The binder covered a patch of a Bacillales dUTPase where two helices and their neighboring loops formed a mixed surface, with exposed hydrophobic side chains bordered by amides and charges. All structures and outcomes described here were predicted by computation, and none was measured.

Target sequence: MNYQKLFKAQAALDAHIIGEKNLEGQDLFTNKVEALLCEIQETANETRCFKHWSNKGPEMDKALEETADSFHFVLSLGNDLGIDPEQVAKQPARVYKDLTEQFIALSYAAVCIAMFNERQLYYFETISLFKGLVNLLGFTEEQLEEAYYDKNKVNHERQATNY

Starting minibinder, 86 residues: QSEFDKSIIDLRQLFYEIGDTDGAQEVFDVGVNKLLSPAEKAAQLREVLERAESDEDLRERAKEAGIESFEPQMEAVEEAAAAASQ

Folding the sequences together gives this model.
């Protein structure tokens, strides 16, 4: 996975959105953390890992799409924080015993990015837990990268056609 | 973001590189502990590092990773902690 290209692609999309929505100069950091939290929960919804009351199986194609949506905000926040892509590449996955615990740990680390001054420390913890989620879901880096670029293209197209 | 937090991130990465995930977690926990001053964090991190340096298995893994000494990373933490206390 080429993180330098991924962060650059996300920066281009973010700039496109800022221009199309006239958001220049606005502080969007907290909005992006909230958006990340929402996408993490959408991923959990598609896995159905916490739905002990239901016999429905997971929708893994949709889970991959939501994982790519989460990844958009992870990259966007990293650009806001001035994070070195090489350090992100070096982070190992941190894997809890099951999906439910993984989602809770990831959500907590993500919330802490917005809530505390140690933003970069919580960001790198979030990276390790996000990689752990990808591992537990059984997605390869190639699958995630492809899903990211597919969604990046759609997001650019939405800006061109939606006002 | 402070140079101090960056020094802690670099130290955490050192523990990951030697395969000590528990040590990496301890570095993170100290780094985000709201009850500790930068000087107190540096002191606790020095203790974490000293335990790792006294651990024969961890020292051998560090050698295999090409890490001859943890001291440069720890000195960076201590220097950044002193600057953050100004």
């Amino acid at each position: 996975m080429n993180y330098q290209k991924l962060f650059k692609a996300q920066a281009a999309l973010d700039a496109h959105i800022i221009g199309e929505k006239n958001l220049e100069g606005q502080d969007l950091f907290t909005n992006k953390v909230e958006a990340l939290l929402c996408e993490i929960q959408e991923t959990a919804n598609e896995t159905r890992c916490f739905k002990h009351w239901s016999n429905k199986g997971p929708e893994m194609d949709k889970a991959l799409e939501e994982t790519a949506d989460s990844f958009h905000f992870v990259l966007s926040l990293g650009n806001d924080l001035g994070i070195d892509p090489e350090q992100v590449a070096k982070q190992p996955a941190r894997v809890y015993k099951d999906l439910t615990e993984q989602f809770i740990a990831l959500s907590y680390a993500a919330v802490c990015i917005a809530m505390f001054n140690e933003r970069q420390l919580y960001y790198f913890e979030t990276i390790s837990l996000f990689k752990g989620l990808v591992n537990l879901l059984g997605f390869t880096e190639e699958q995630l990268e492809e899903a990211y670029y597919d969604k990046n293209k759609v997001n650019h197209e939405r800006q061109a056609t939606n006002y | 973001q402070s140079e101090f937090d960056k020094s802690i991130i670099d130290l955490r990465q050192l523990f990951y590189e030697i395969g000590d995930t528990d040590g990496a977690q301890e570095v993170f926990d100290v780094g985000v502990n709201k009850l500790l001053s930068p000087a107190e964090k540096a002191a606790q991190l020095r203790e974490v590092l000293e335990r790792a340096e006294s651990d024969e298995d961890l020292r051998e893994r560090a050698k295999e990773a090409g890490i001859e000494s943890f001291e440069p990373q720890m000195e960076a933490v201590e220097e950044a902690a002193a600057a953050a206390s100004q």

The target's Leu121, Tyr122 and Phe124 lay beneath the binder's Ile8, Ile9, Phe28 and Val32. Around them, the target offered Gln87, Lys90, Gln91, Pro92, Arg94, Glu118, Gln120, Glu125 and Ser128. In what follows, residues numbered below 50 belong to the binder and those above 80 to the target. Each trial was compared with the parent sequence, the best design up to that point.

Trial 1 changed Phe4 to Leu, at a site in the first helix with no lasting target contact. The design ranked about the same, and the parent was kept. Leucine also stayed clear of the target, which probably explained the tolerance, although Arg12 lost two hydrogen bonds in the model.

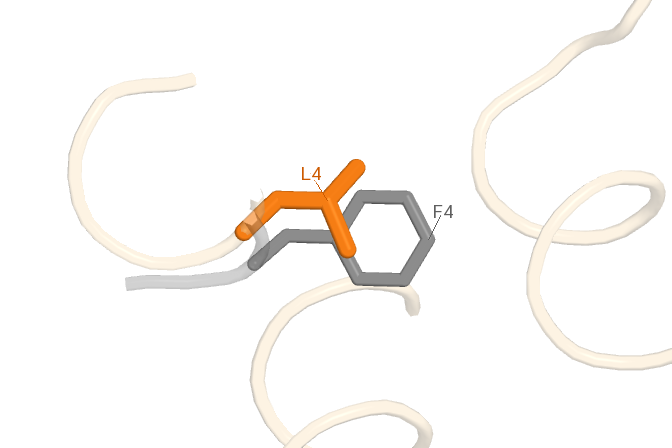
Phe4 to Leu, with the old side chain gray and the new one orange; target residues, blue in close-ups, are too distant to appear. The close-ups each come from a single predicted structure, whose polar contacts are dashed; a bond that most other predictions lack is treated as absent in the text.

Trial 2 combined Asp5 to Val, Gln13 to Asn and Tyr16 to Arg, all in the first helix. Asp5 had rested on Leu121, Gln13 had hydrogen-bonded to Gln91 and the Lys90 backbone, and Tyr16 had lain against Pro92. Predicted binding was far weaker. No reliable binding arrangement emerged, and the loss could not be assigned to one mutation.

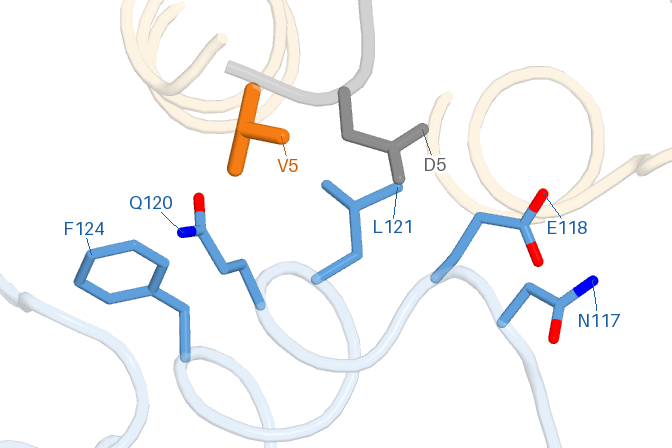
Asp5 to Val near the target's Glu118, Gln120 and Leu121.

Trial 3 joined Gln1 to Asn with Gln13 to Asn and Tyr16 to Arg. Gln1 had only grazed Asn117 and Glu118, while the other two had met the Lys90 to Pro92 stretch. This design ranked far worse, with no dependable placement on the target. Suspicion fell on the two mutations shared with trial 2.

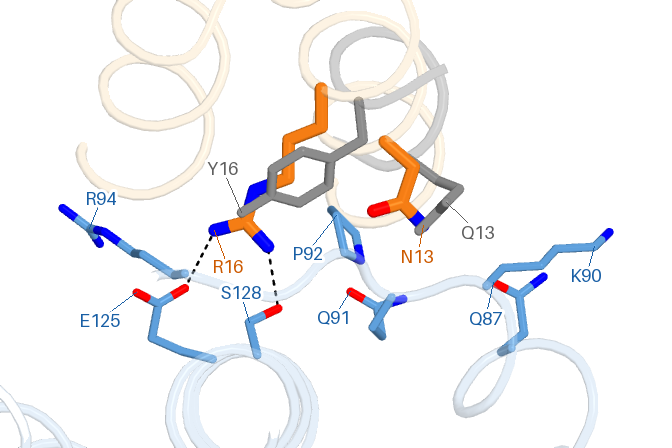
Tyr16 to Arg and Gln13 to Asn beside the target's Lys90, Gln91, Pro92 and Arg94.

In trial 4, Phe28 to Leu altered a second-helix residue that covered Leu121, Tyr122 and Glu125. Predicted binding was essentially unchanged, so the parent stayed. Leucine reached the same three residues, suggesting that hydrophobic bulk served here without an aromatic ring.

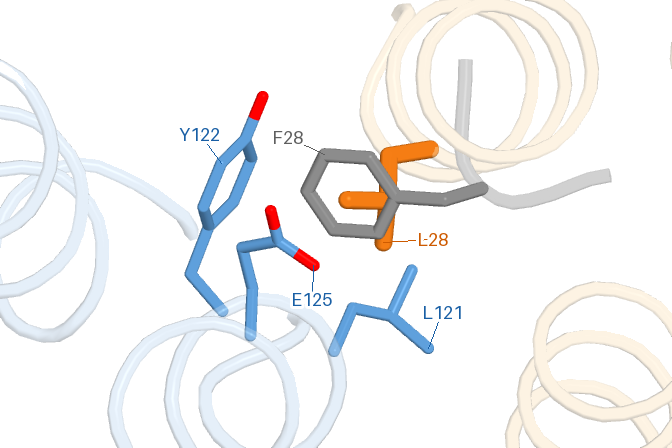
Phe28 to Leu against the target's Leu121, Tyr122 and Glu125.

Trial 5 made Phe28 to Gly, removing the side chain from those same partners. A large predicted loss followed, and the complex could not be modelled with confidence. Glycine presumably left the patch uncovered and may also have loosened the helix.

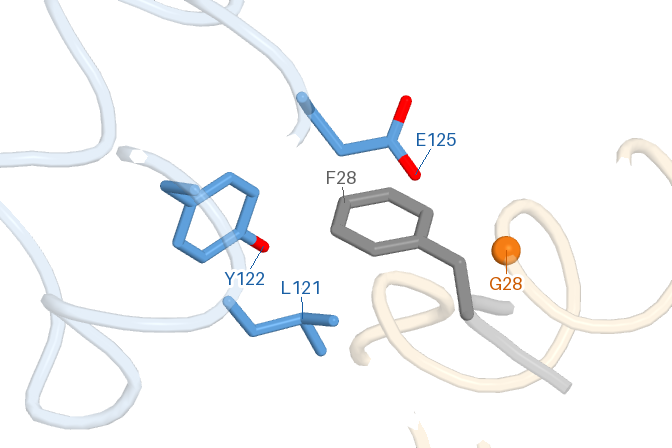
Phe28 to Gly opposite the target's Leu121, Tyr122 and Glu125.

Trial 6 introduced Lys6 to Asn, Gln13 to Asn and Lys34 to Pro. Lys6 had lacked a stable partner, and Gln13 had bonded to Lys90 and Gln91. From its loop, Lys34 had touched Phe116, formed a salt bridge with Glu118 and hydrogen-bonded to Tyr122. The design ranked better and became the parent sequence, with all three mutations carried forward.

Asn6 now hydrogen-bonded to Gln120, as did the backbone of Ser2. Asn13 kept the bond to Gln91 and leaned on Pro92, while Asp10 gained a salt bridge with Lys90. Pro34 only brushed Glu118, and Lys41 lost its salt bridge there. Better anchoring of the first helix may have outweighed these losses, but the trial did not separate the three contributions.

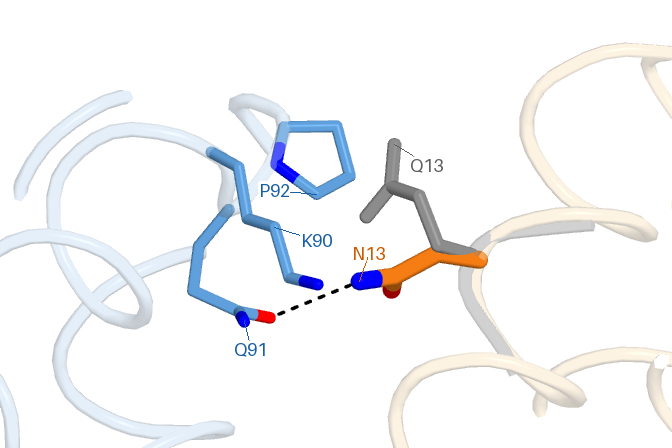
Gln13 to Asn beside the target's Lys90, Gln91 and Pro92, with the old binder superimposed on the new pose.

Trial 7 tested Asn6 to Phe, replacing the amide that bonded to Gln120. The mutation was predicted to diminish binding sharply. The ring settled against Phe124, but Asp5 and the Ser2 backbone both left Gln120. Added hydrophobic contact apparently could not replace that polar anchor.

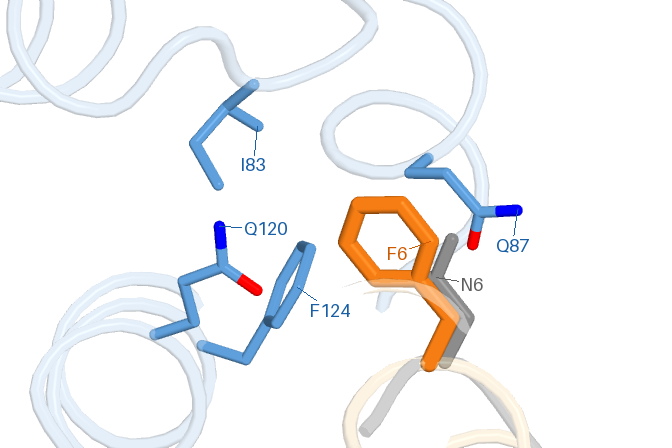
Asn6 to Phe among the target's Gln87, Gln120 and Phe124.

Trial 8 brought together Asn6 to Asp, Asp10 to Asn and Arg12 to Val. Besides the Asn6 bond to Gln120, the parent had Asp10 bonded to Gln87 and paired with Lys90, and Arg12 bonded to Gln91 and Ser128 and paired with Glu125. The result ranked far worse. Asp6 merely touched Gln87, Asn10 retained only its Gln87 bond, and Val12 reached nothing consistently. Both salt bridges and the bonds to Gln120 had gone, any of which might have mattered.

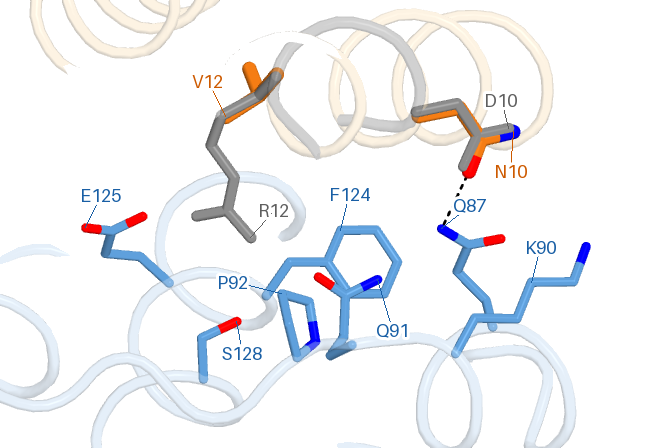
Arg12 to Val and Asp10 to Asn near the target's Gln87, Lys90, Gln91, Glu125 and Ser128.

Trial 9 examined Tyr16 to Arg alone, where the ring lay across Pro92 and Arg94. Predicted binding was much weaker, and the binder's position became uncertain. A flat ring probably suited the proline better than a flexible cation placed near Arg94. This mutation could have accounted for trials 2 and 3 as well.

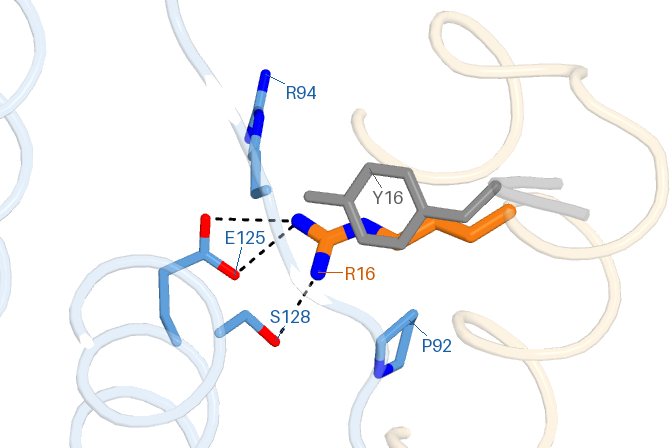
Tyr16 to Arg beside the target's Pro92 and Arg94.

In trial 10, Asn6 to Gln lengthened the partner of Gln120 by one methylene group. The predicted loss was large. Gln6 still bonded to Gln120, added a bond to Gln87 and touched Phe124, yet the Ser2 backbone bond and the Asp10 salt bridge disappeared. The longer amide seemed to make its own contacts at its neighbors' expense.

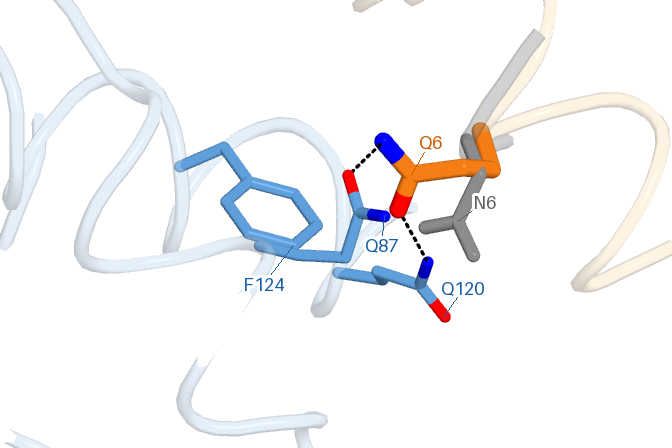
Asn6 to Gln among the target's Gln87, Gln120 and Phe124.

Trial 11, Asn6 to Lys, exchanged the same Gln120-bound amide for the starting residue. It ranked far worse. Lysine scarcely reached Gln87, and Ser2 and Asp5 lost hold of Gln120, although Lys41 regained Glu118. This reversal indicated that Asn6 was important to the parent, probably because a short, neutral amide let the helix seat against Gln120.

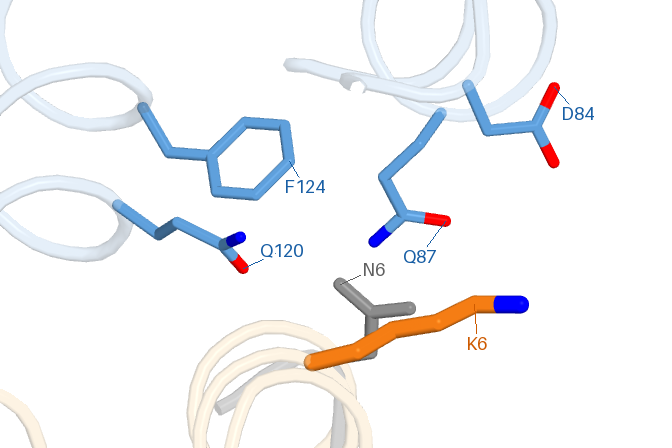
Asn6 to Lys near the target's Asp84, Gln87 and Gln120.

Trial 12 combined Asp10 to Asn, Gln25 to Arg and Val32 to Met. Asp10 had engaged Gln87 and Lys90. In the second helix, Gln25 had hydrogen-bonded to Arg94, and Val32 had nestled against Glu118, Leu121 and Tyr122. Predicted binding was weaker. Asn10 had no persistent partner, while Met32 still covered Leu121 and Tyr122. Arg25 sat near the like-charged Arg94 and paired with Glu125, which Arg12 lost. Repulsion and competition between arginines were plausible causes, though neither was isolated.

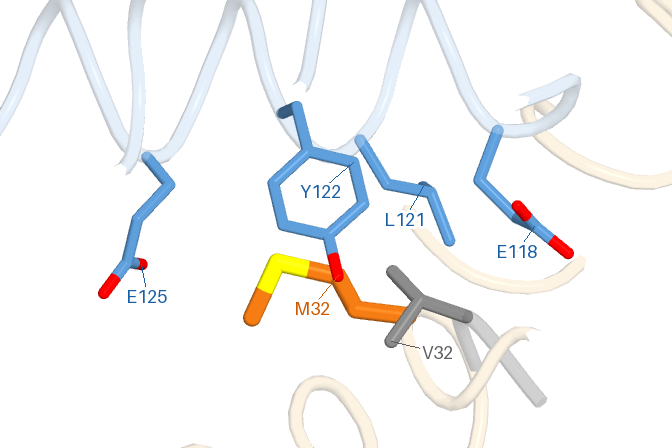
Val32 to Met against the target's Glu118, Leu121, Tyr122 and Glu125.

Trial 13 made Asp5 to Pro, Val32 to Arg and Pro34 to Tyr. Asp5 had touched Gln120 and Leu121, Val32 had covered Glu118, Leu121 and Tyr122, and Pro34 had skimmed Glu118. Together they were predicted to diminish binding greatly. Pro5 kept both contacts, Arg32 retained only Tyr122, and Tyr34 hardly met the target. Reduced cover of Leu121 may have contributed, as may a proline distorting the helix near Ser2, whose bond to Gln120 vanished.

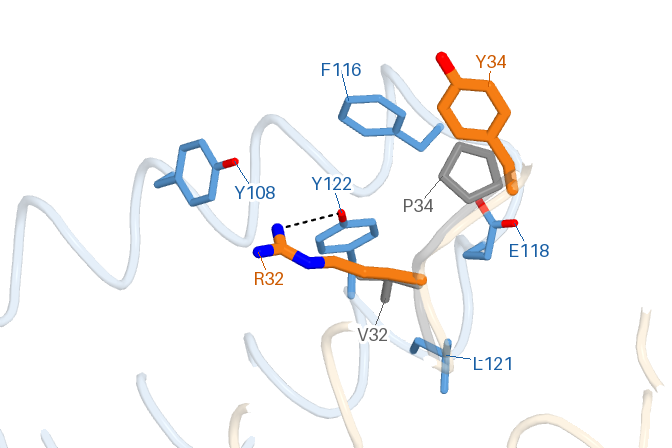
Val32 to Arg and Pro34 to Tyr near the target's Phe116, Glu118, Leu121 and Tyr122.

Trial 14 changed Lys41 to Arg in the third helix, where lysine made only glancing contact with Glu118. The design ranked worse. Arginine formed a salt bridge with Glu118, and Tyr16 gained a hydrogen bond to Arg94, so the contacts did not explain the decline.

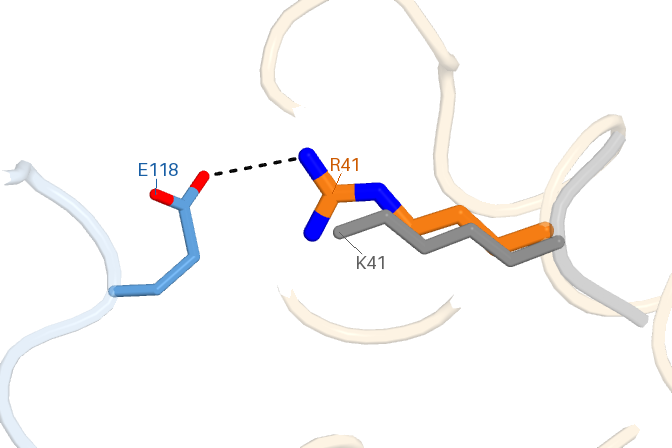
Lys41 to Arg beside the target's Glu118.

In trial 15, Ile9 to Trp enlarged a first-helix residue seated on Leu121 and Phe124. The predicted loss was severe, leaving no trustworthy model of the complex. The indole was probably too large for this central position.

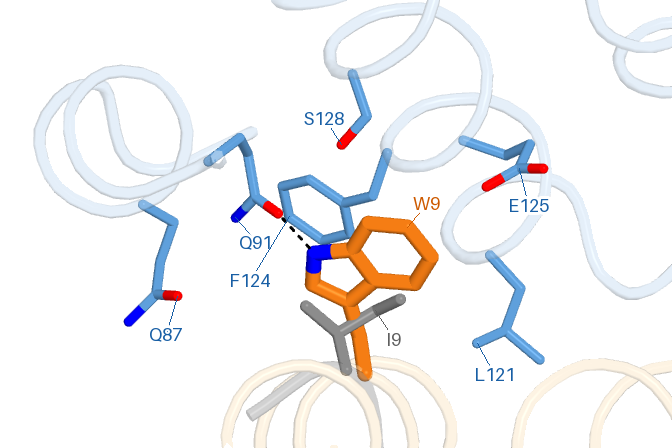
Ile9 to Trp near the target's Gln91, Leu121 and Phe124.

Trial 16 tested Gln1 to Asn alone, at a terminus that had no regular target contact in the parent. The mutation was predicted to boost binding, and it entered the parent sequence. Asn1 likewise stayed off the target. The only new contact, Thr21 against Arg94, lay far away and gave no clear explanation.

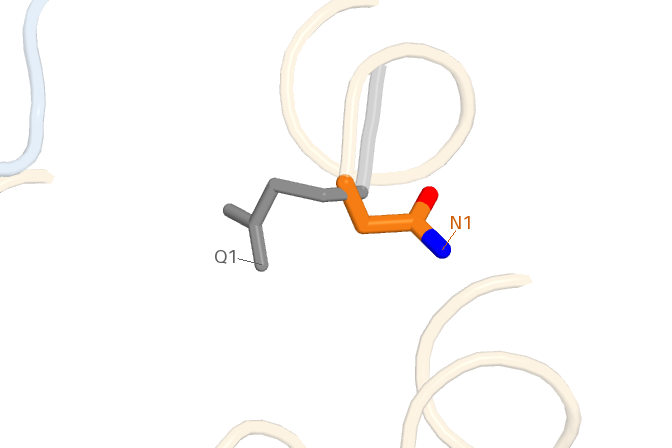
Gln1 to Asn, with no target residue near enough to be drawn.

Trial 17 applied Tyr16 to Arg to this parent, again replacing the ring over Pro92 and Arg94. It ranked far worse. Arg16 paired with Glu125 but left Pro92 and lay against the positive Arg94. Ser2 and Asn6 lost their bonds to Gln120, and Arg12 its bond to Gln91, suggesting a disturbance along the whole helix.

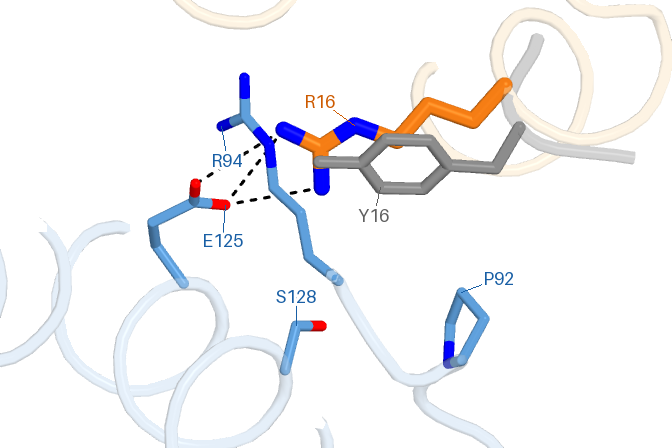
Tyr16 to Arg among the target's Pro92, Arg94, Glu125 and Ser128.

Trial 18 combined Ser2 to Asn, Ile9 to Val and Tyr16 to Arg. The old residues had supplied, respectively, a backbone bond to Gln120, cover for Leu121 and Phe124, and contact with Pro92 and Arg94. Predicted binding was far weaker, with no convincing bound arrangement. Since Arg16 alone had caused a large loss, little could be inferred about the other two.

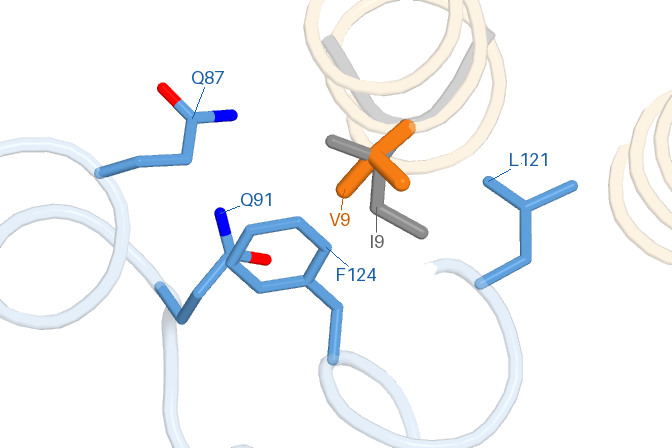
Ile9 to Val near the target's Leu121 and Phe124.

The best design was that of trial 16, carrying Gln1 to Asn, Lys6 to Asn, Gln13 to Asn and Lys34 to Pro. It ranked far better than the start, and its interface was predicted with confidence.

Final sequence: NSEFDNSIIDLRNLFYEIGDTDGAQEVFDVGVNPLLSPAEKAAQLREVLERAESDEDLRERAKEAGIESFEPQMEAVEEAAAAASQ

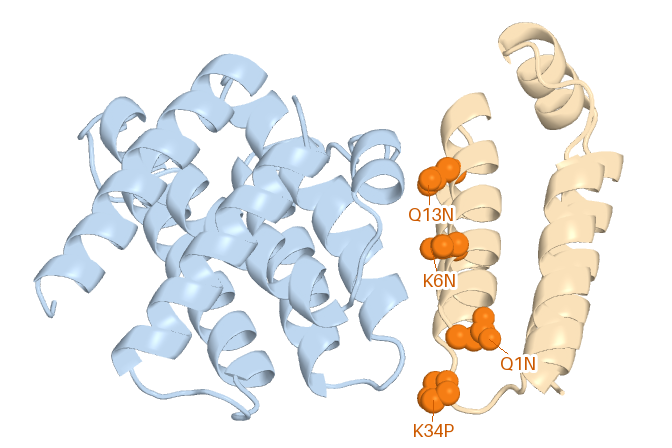
The final complex, with the target pale blue, the binder pale orange and the side chains that differ from the start as orange spheres.

The predictions favored a hydrophobic center of moderate bulk, with the binder's Ile8, Ile9, Phe28 and Val32 covering the target's Leu121, Tyr122 and Phe124. Leucine also served at position 28, whereas glycine there and tryptophan at 9 were strongly disfavored. Along the first helix, they favored asparagine at 6, joining the Ser2 backbone at Gln120, and the tyrosine ring at 16 over Pro92 and Arg94. Between these, the best design paired Asp10 with Lys90, Arg12 with Glu125 and Asn13 with Gln91, though none of those positions was changed alone. The changes to avoid were longer or charged side chains at 6 and arginine near the target's Arg94. Extra salt bridges at the rim, including those to Glu118, were no assurance of stronger predicted binding.